Reading the mutations in a minibinder for an RNA 2',3'-cyclic phosphodiesterase

The target, from Rhodobacterales: MIRAFAAIDMPDDIRAALVRVQESLPVKRPVPPENLHLTLVFLGELPEPVLDDVHLAFSAINPPGFDLTLDGLGLFGGGRPRLAYAGVGESAELRHLQSKLEQAARGAGASIERRRYTPHVSLAYLDPTASGRDRLERAIAARADFRAGPFPVTGFGLYRSDLGHGSACYTELVHYPLSAPRRDTYVP

The starting minibinder: RSEFERFMRKYAPEFEKLLERRGGGDAEDFYDFFLDDDDDEIQEHEMMISFQEMFDFLLAEEEEQQ

A model of the two together, with the target as the first chain:
């Protein structure tokens, strides 16, 4: 059984901008800089034969590359904030890619959680007993105009997730390039 | 949901012992925090990672204070 997900990694300049944001937030458990990413599909724990089939299905998916912008900061969790995040500017290309990957993973035998896709980059995990919620909310509000990018999305990765002592460890298993940005459709 | 619930149950005995040793809050309140599903924006795996990292963080703090 391998726990896997598909994601877009952050370019170095975007990662550096996110780290500066993390340092400005009153949080105890920031996502390690090397783990900053934009999730496309979480696959869960899969038998290796199923993961191989997911890989084959993903290898057939190569829409044109596109640009993204990170846009604003926020908290998920409603009255009990659980996650601080950087938002993602609207992108039909991102939603198309995500939808194609989700459909392909299901077709290969992965059980995919049926939730609305809300693109985001996780910045910090929040504690159930943490005092200082008001300070965090003010820090988030002070950064409402945060923007990073545009940056090119030229591919995506299939990652394994290892949970153990310490932070989660992500290893890229496969990288999938996208095709050239749209001009006219051309298949060699 | 079933993968996260299995994951949580796997660590529940160790987590409850850790809370008991620290004199920290009610274990049920911690489970409600991680198992609450009324927010569709958070993926199940994000809560699983959050729980695991909180558990490891609490263990590290206990070792430093011993």
């Amino acid at each position: 059984m391998i726990r896997a997900f598909a994601a877009i990694d952050m370019p170095d300049d975007i990662r550096a901008a996110l780290v500066r944001v993390q340092e400005s937030l009153p949080v105890k458990r920031p996502v390690p800089p090397e783990n900053l990413h934009l999730t496309l599909v979480f696959l869960g724990e899969l038998p290796e034969p199923v993961l191989d089939d997911v890989h084959l299905a993903f290898s057939a998916i190569n829409p044109p590359g596109f640009d993204l912008t990170l846009d604003g900061l926020g908290l998920f969790g409603g009255g009990r904030p659980r996650l601080a995040y950087a938002g993602v500017g609207e992108s039909a290309e991102l939603r198309h890619l995500q939808s194609k990957l989700e459909q392909a993973a299901r077709g290969a035998g992965a059980s995919i959680e049926r939730r609305r896709y809300t693109p985001h980059v996780s910045l910090a995990y929040l504690d159930p007993t943490a005092s200082g919620r008001d300070r965090l909310e003010r820090a988030i509000a002070a950064r409402a105009d945060f923007r990073a990018g545009p940056f090119p999305v030229t591919g995506f990765g299939l990652y394994r997730s290892d949970l153990g002592h310490g932070s989660a460890c992500y290893t890229e298993l496969v990288h999938y390039p996208l095709s050239a940005p749209r001009r006219d459709t051309y298949v060699p | 949901r079933s993968e996260f619930e299995r994951f949580m149950r796997k660590y529940a005995p160790e987590f409850e012992k850790l809370l008991e040793r620290r004199g920290g809050g009610d274990a049920e309140d911690f489970y409600d925090f991680f198992l609450d599903d009324d927010d569709d924006e958070i993926q199940e795996h994000e809560m699983m990672i959050s729980f695991q990292e909180m558990f490891d963080f609490l263990l590290a703090e206990e070792e430093e204070q011993q």

The target site combines strands bearing Phe42, Phe76, Arg82, His120 and Tyr125 with loops bearing Arg29, Pro128 and Gly166. The binder meets it with three helices and a loop. Every structure and binding verdict here is computed, not measured. Each mutant is made from, and compared with, the best so far, called the working design. Mutated residues are always the binder's, and the partners they touch are the target's.

Glu53, in the third helix, rests against target Tyr125 and Ser167 and hydrogen-bonds to the Ala168 backbone. Would Glu53 to His be a gain or a loss for binding?

Prediction: Neither, so it is set aside. Histidine lies against Arg29 and Gly166 instead, apparently an even trade.

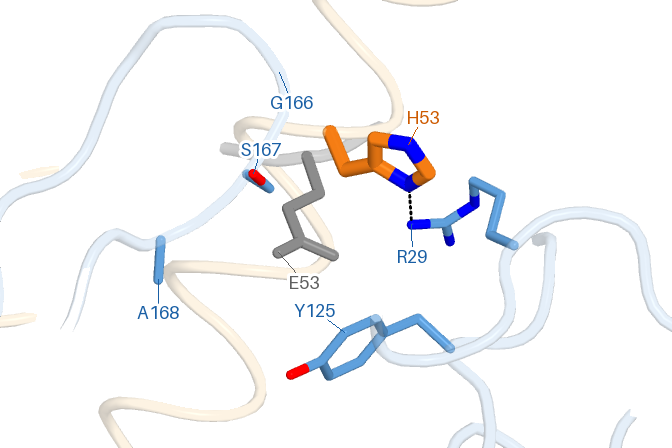
Glu53 to His near target Arg29, Tyr125 and Gly166, with the old side chain gray, the new one orange and target residues blue. Dashes in these pictures mark polar contacts in a single prediction; the text goes by what most predictions agree on, which may be fewer bonds.

Asp38, in the loop, has no lasting contact with the target. What verdict would you give Asp38 to Asn?

Prediction: Favourable; binding goes up, and this becomes the working design. Asparagine finds no steady partner either, though binder Met48 now meets target Leu163. Removing a charge from a very acidic loop may help, but the contacts offer no clear explanation.

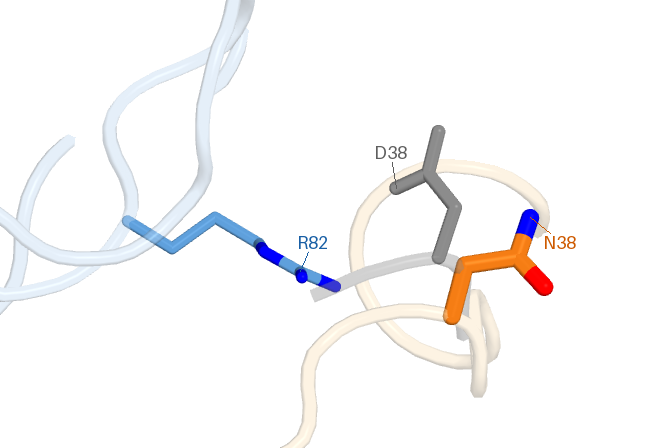
Asp38 to Asn, with target Arg82.

Glu3, in the first helix, forms a salt bridge with target Arg3 but sits near the like-charged Glu45. Ser50, in the third, hydrogen-bonds to Arg29 and touches Tyr125, as Glu53 does. Do Glu3 to Leu, Ser50 to Asn and Glu53 to Ser sacrifice binding strength?

Prediction: No, strength improves, and all three are kept. Leucine lies against target Phe42, Gly44 and Glu45 without charge repulsion. Asn50 retains the bonding to Arg29 and reaches the backbones of Arg82 and Leu126, while Ser53 also bonds to Arg29. Any of these could contribute.

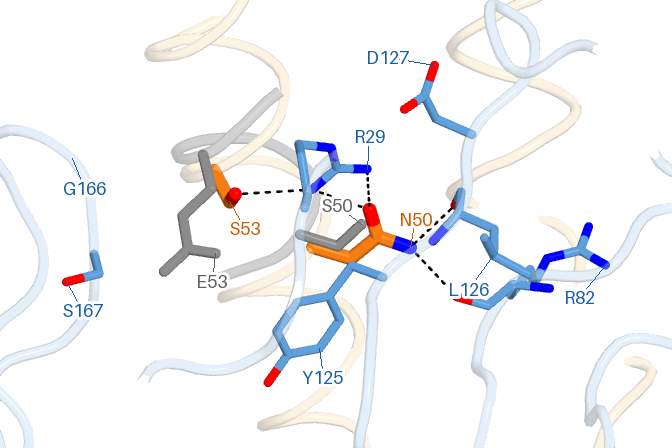
Ser50 to Asn and Glu53 to Ser, with target Arg29, Arg82 and Leu126.

In the third helix, His45 touches target Phe42, and Ile49 touches Tyr125, Ala168 and Tyr170. Would His45 to Met with Ile49 to Glu be a gain or a loss?

Prediction: A gain, and both join the working design. Methionine contacts Phe5 as well as Phe42, while glutamate keeps isoleucine's neighbours and hydrogen-bonds to both tyrosines. A greasy chain suits phenyl rings and a carboxylate suits hydroxyls, though the credit cannot be divided.

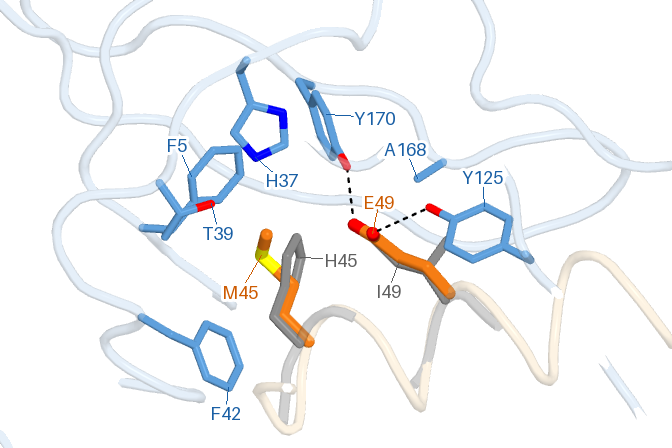
His45 to Met and Ile49 to Glu, with target Phe5, Phe42, Tyr125 and Tyr170.

Asn50 bonds to target Arg29 and the Arg82 and Leu126 backbones. How would you judge Asn50 to Thr?

Prediction: Strongly unfavourable; binding drops sharply, and asparagine stays. Threonine keeps only the Tyr125 contact and the bond from its own backbone to Arg29. Its short, branched side chain probably cannot span the gap the amide bridges.

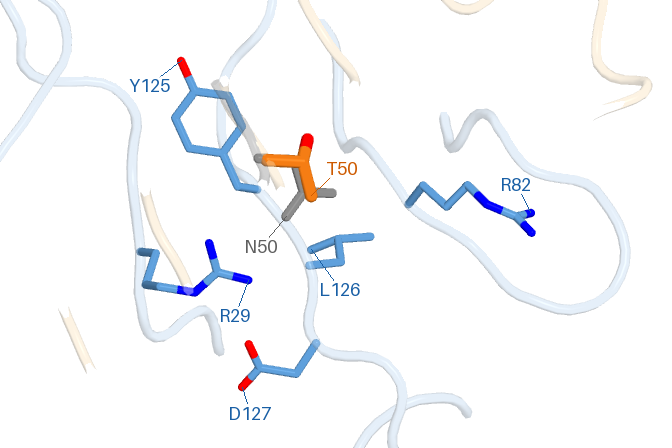
Asn50 to Thr, with target Arg29, Arg82 and Leu126.

Along the third helix, Glu49 bonds to target Tyr125 and Tyr170, Gln52 bonds to the Gly164 backbone, and Met54 touches Arg29 and Asp127. Do Glu49 to Asp, Gln52 to Glu and Met54 to Phe cost binding strength?

Prediction: No, strength is about preserved, and none is adopted. The shorter aspartate bonds to Tyr170 alone, while Glu52 adds contact with Leu163 and Phe54 with Thr129. Gains and losses may cancel.

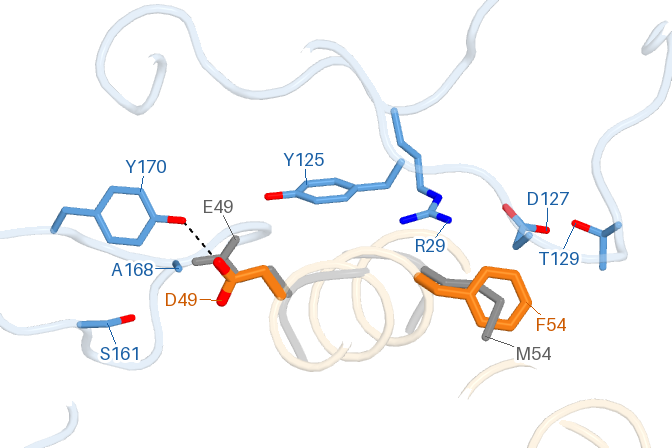
Glu49 to Asp and Met54 to Phe, with target Tyr125, Thr129 and Tyr170.

Asp36, in the loop, only grazes target Arg82. Asp56, in the third helix, touches His165 and Gly166 and bonds to the latter's backbone. Would Asp36 to Gln with Asp56 to Thr be a gain or a loss?

Prediction: Neither, and the working design stands. Glutamine remains marginal, and threonine touches only Gly166, without the hydrogen bond, suggesting that bond matters little.

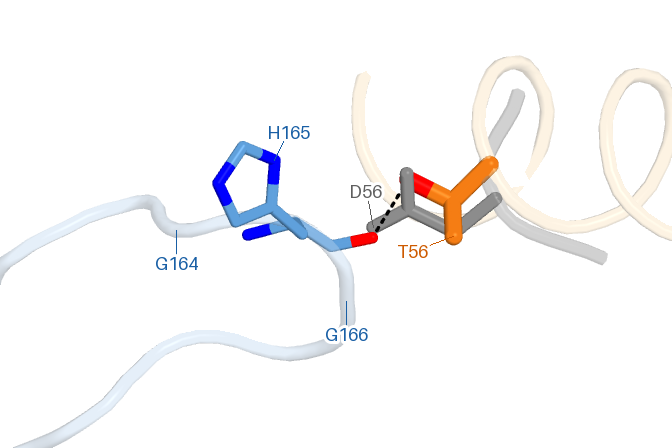
Asp56 to Thr, with target His165 and Gly166.

Leu3 lies against target Phe42, Gly44 and Glu45, and Asn50 links Arg29, Arg82 and Leu126. What is your verdict on Leu3 to Phe with Asn50 to Ala?

Prediction: Strongly unfavourable; binding falls steeply, and both are dropped. Phenylalanine loses the Gly44 contact, and alanine cannot make asparagine's side-chain hydrogen bonds. Either could be responsible.

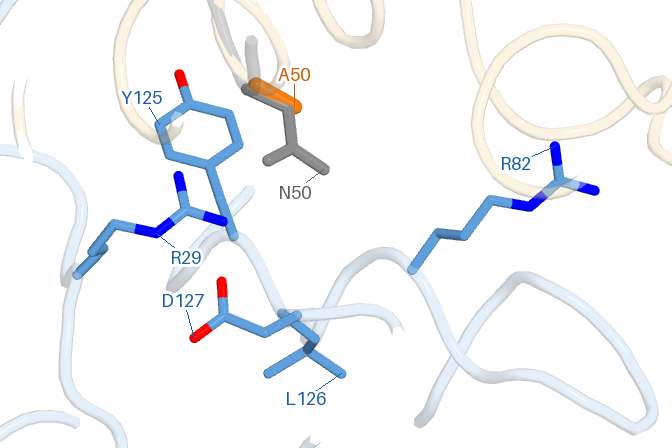
Asn50 to Ala, with target Arg29, Arg82 and Leu126.

Does Asn50 to Ala alone, at that same junction, sacrifice binding strength?

Prediction: Yes, strength is sacrificed, so it is discarded. The side-chain bonds again vanish, the likely cause. The loss is milder than the pair's, suggesting that the bulkier Phe3 adds a penalty there.

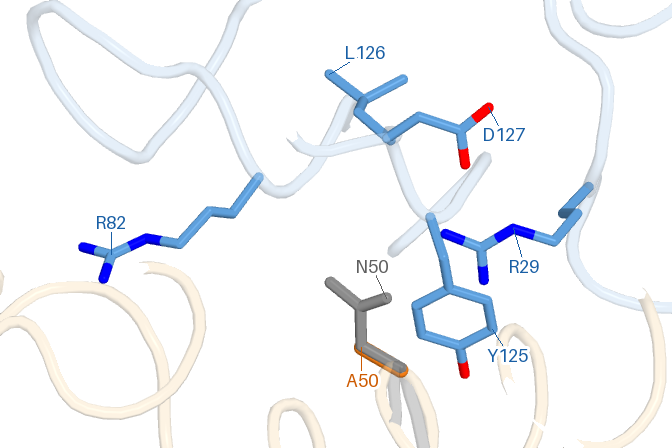
Asn50 to Ala alone, with target Arg29, Arg82 and Leu126.

Leu3 rests on target Phe42. In the second helix, Phe30 covers Pro128 and Thr129, while Phe33 touches Arg80, Arg82, Asp127 and Pro128. Would Leu3 to Phe, Phe30 to His and Phe33 to Pro be a gain or a loss?

Prediction: A large loss, and none is kept. The mutant cannot be placed reliably on the target. Proline may disrupt the helix as well as remove a well-packed ring, but no one mutation can be blamed.

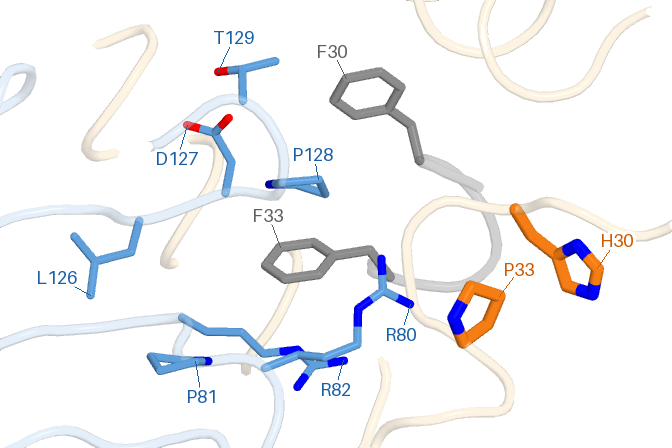
Phe30 to His and Phe33 to Pro, overlaid on the earlier design's pose, with target Arg82, Pro128 and Thr129.

Glu41, in the loop, touches target Phe76 and Thr118 and forms a salt bridge with Arg116. How would you rate Glu41 to Asp?

Prediction: Neutral; binding is essentially flat, and glutamate stays. Aspartate keeps those interactions and adds a hydrogen bond to Thr118, so the shorter acid seems to serve equally well.

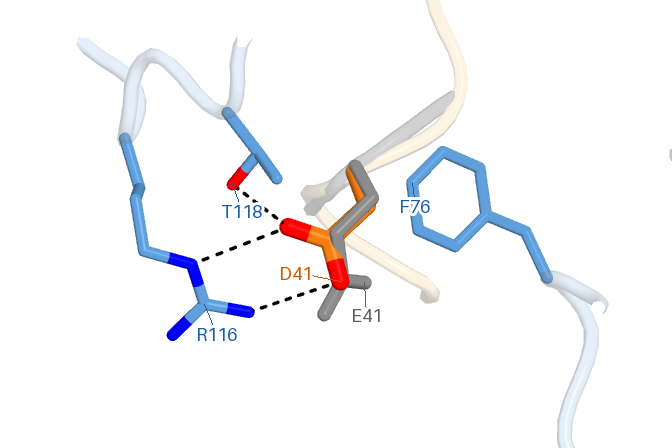
Glu41 to Asp, with target Phe76, Arg116 and Thr118.

Glu41 pairs with target Arg116. In the third helix, Glu46 hydrogen-bonds to His120 and Ser122, and Glu49 to Tyr125 and Tyr170. Do Glu41 to Asp, Glu46 to Ile and Glu49 to Pro sacrifice binding strength?

Prediction: Yes, severely, and the mutant is rejected. No dependable bound arrangement emerges. Asp41 is tolerated alone, so suspicion falls on the other two, which remove hydrogen-bonding carboxylates and put proline inside a helix.

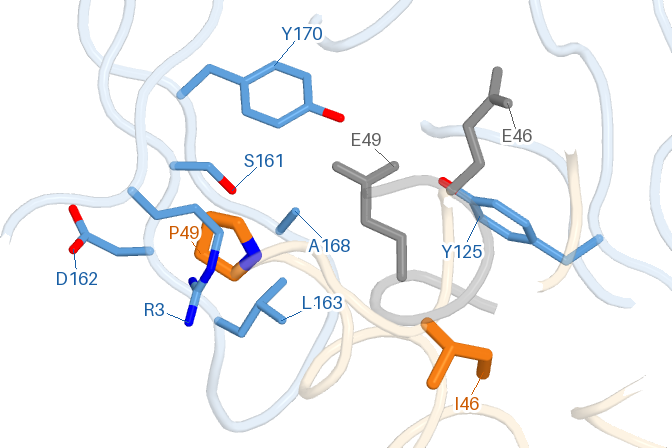
Glu46 to Ile and Glu49 to Pro, overlaid on the earlier design's pose, with target Arg3, Tyr125 and Tyr170.

Glu41 and Asn50 have the partners just described, and Phe57, late in the third helix, lies against target Lys28 and Arg29. Would Glu41 to Asp, Asn50 to Ser and Phe57 to Tyr be a gain or a loss?

Prediction: A loss, so nothing carries forward. Tyrosine keeps phenylalanine's contacts, and Asp41 bonds to Thr118 but here lacks the salt bridge. Serine, like threonine and alanine, misses asparagine's side-chain bonds, making it the likeliest cause.

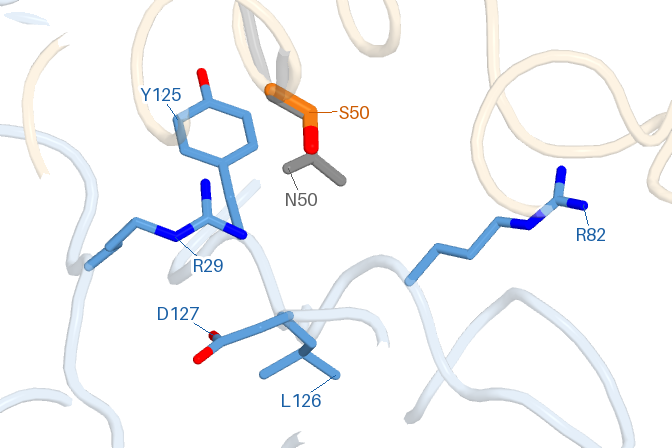
Asn50 to Ser, with target Arg29, Arg82 and Leu126.

Asp39, in the loop, hydrogen-bonds to the target's Gly77 backbone and, through its own backbone, to Arg115. Glu46 bonds to His120 and Ser122, and Asp56 to Gly166. What verdict would you give Asp39 to Trp, Glu46 to Ala and Asp56 to Ser?

Prediction: Strongly unfavourable; binding goes far down, and all are discarded. The complex cannot be modelled with confidence. Position 56 has already tolerated a small polar residue, so tryptophan's bulk or the missing Glu46 carboxylate seems more suspect.

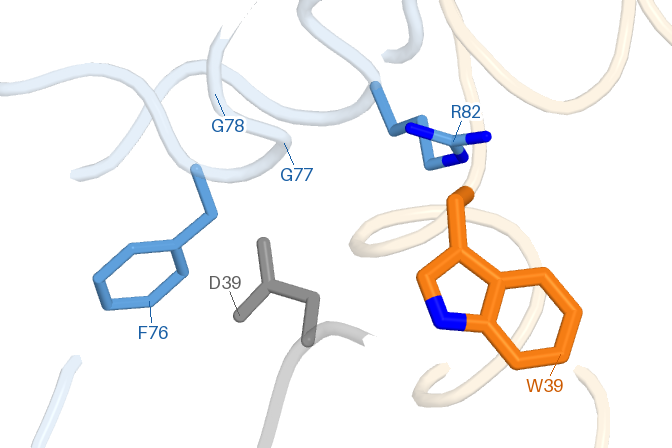
Asp39 to Trp, overlaid on the earlier design's pose, with target Phe76, Gly77 and Gly78.

Phe30 covers target Pro128 and Thr129. Does Phe30 to His alone cost binding strength?

Prediction: Yes, a great deal, and phenylalanine stays. Histidine hydrogen-bonds to Thr129 but leaves Pro128. A polar bond appears to be a poor substitute for a nonpolar ring against proline.

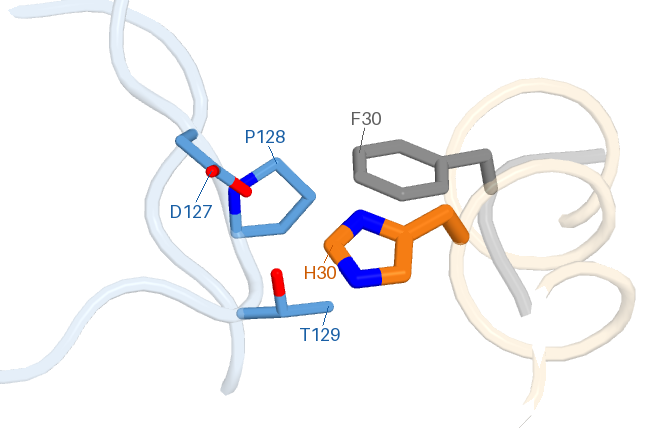
Phe30 to His, with target Pro128 and Thr129.

Gln43, in the loop, brushes target Thr39 and Phe42, while Phe57 rests on Lys28 and Arg29. Would Gln43 to Thr with Phe57 to Met be a gain or a loss?

Prediction: A gain, giving a new working design. Threonine has no steady partner, and methionine keeps phenylalanine's neighbours. A flexible chain may fit those long basic side chains better, but the contacts do not settle why the pair helps.

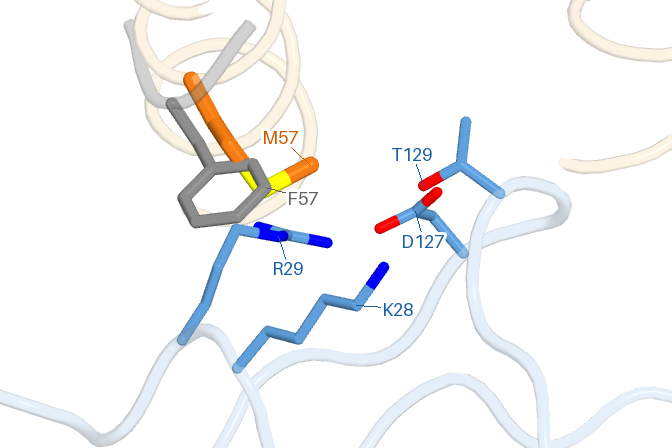
Phe57 to Met, with target Lys28 and Arg29.

Glu41 touches target Phe76 and Thr118, and Asp56 bonds to the Gly166 backbone. What is your verdict on Glu41 to His with Asp56 to Glu?

Prediction: Neutral; binding hardly moves, and neither is adopted. Histidine adds hydrogen bonds to Arg116 and Thr118, while Glu56 touches Gly166 without bonding. Both positions seem accommodating.

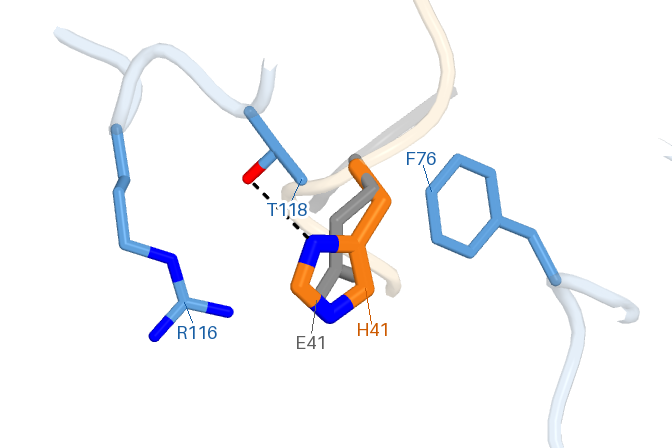
Glu41 to His, with target Phe76, Arg116 and Thr118.

The best design overall, predicted to bind far better than the start, carries Glu3 to Leu, Asp38 to Asn, Gln43 to Thr, His45 to Met, Ile49 to Glu, Ser50 to Asn, Glu53 to Ser and Phe57 to Met.

Its sequence: RSLFERFMRKYAPEFEKLLERRGGGDAEDFYDFFLDDNDDEITEMEMMENFQSMFDMLLAEEEEQQ

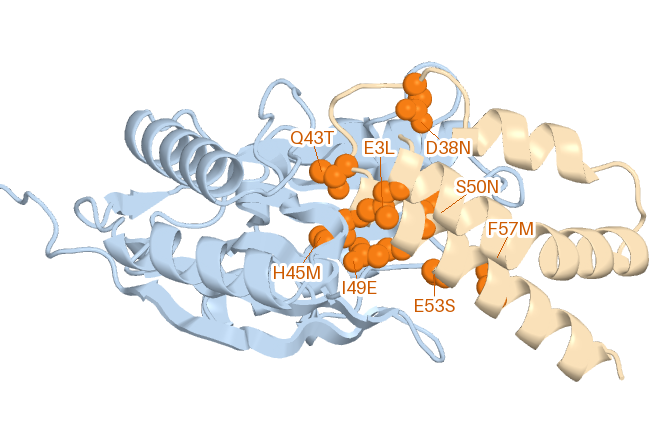
The final complex, with the target pale blue, the binder pale orange and side chains that differ from the start as orange spheres.

So what does this target want? The predictions most clearly favour binder Asn50, whose amide links target Arg29 to the Arg82 and Leu126 backbones, and the nonpolar ring of binder Phe30 against target Pro128. Evidence from combined mutations also supports binder Leu3 and Met45 near target Phe42, Ser53 and Met57 beside target Arg29, and carboxylates at binder positions 46 and 49 facing the target's His120, Ser122 and tyrosines. Binder Phe33 and Asp39 are worth retaining, and a neutral Asn38 is preferred to aspartate, while positions 41 and 56 accept several polar residues. The predictions argue against shorter side chains at binder position 50 and histidine at 30 and, less certainly, against bulky rings at 3 or 39 and proline in the contacting helices.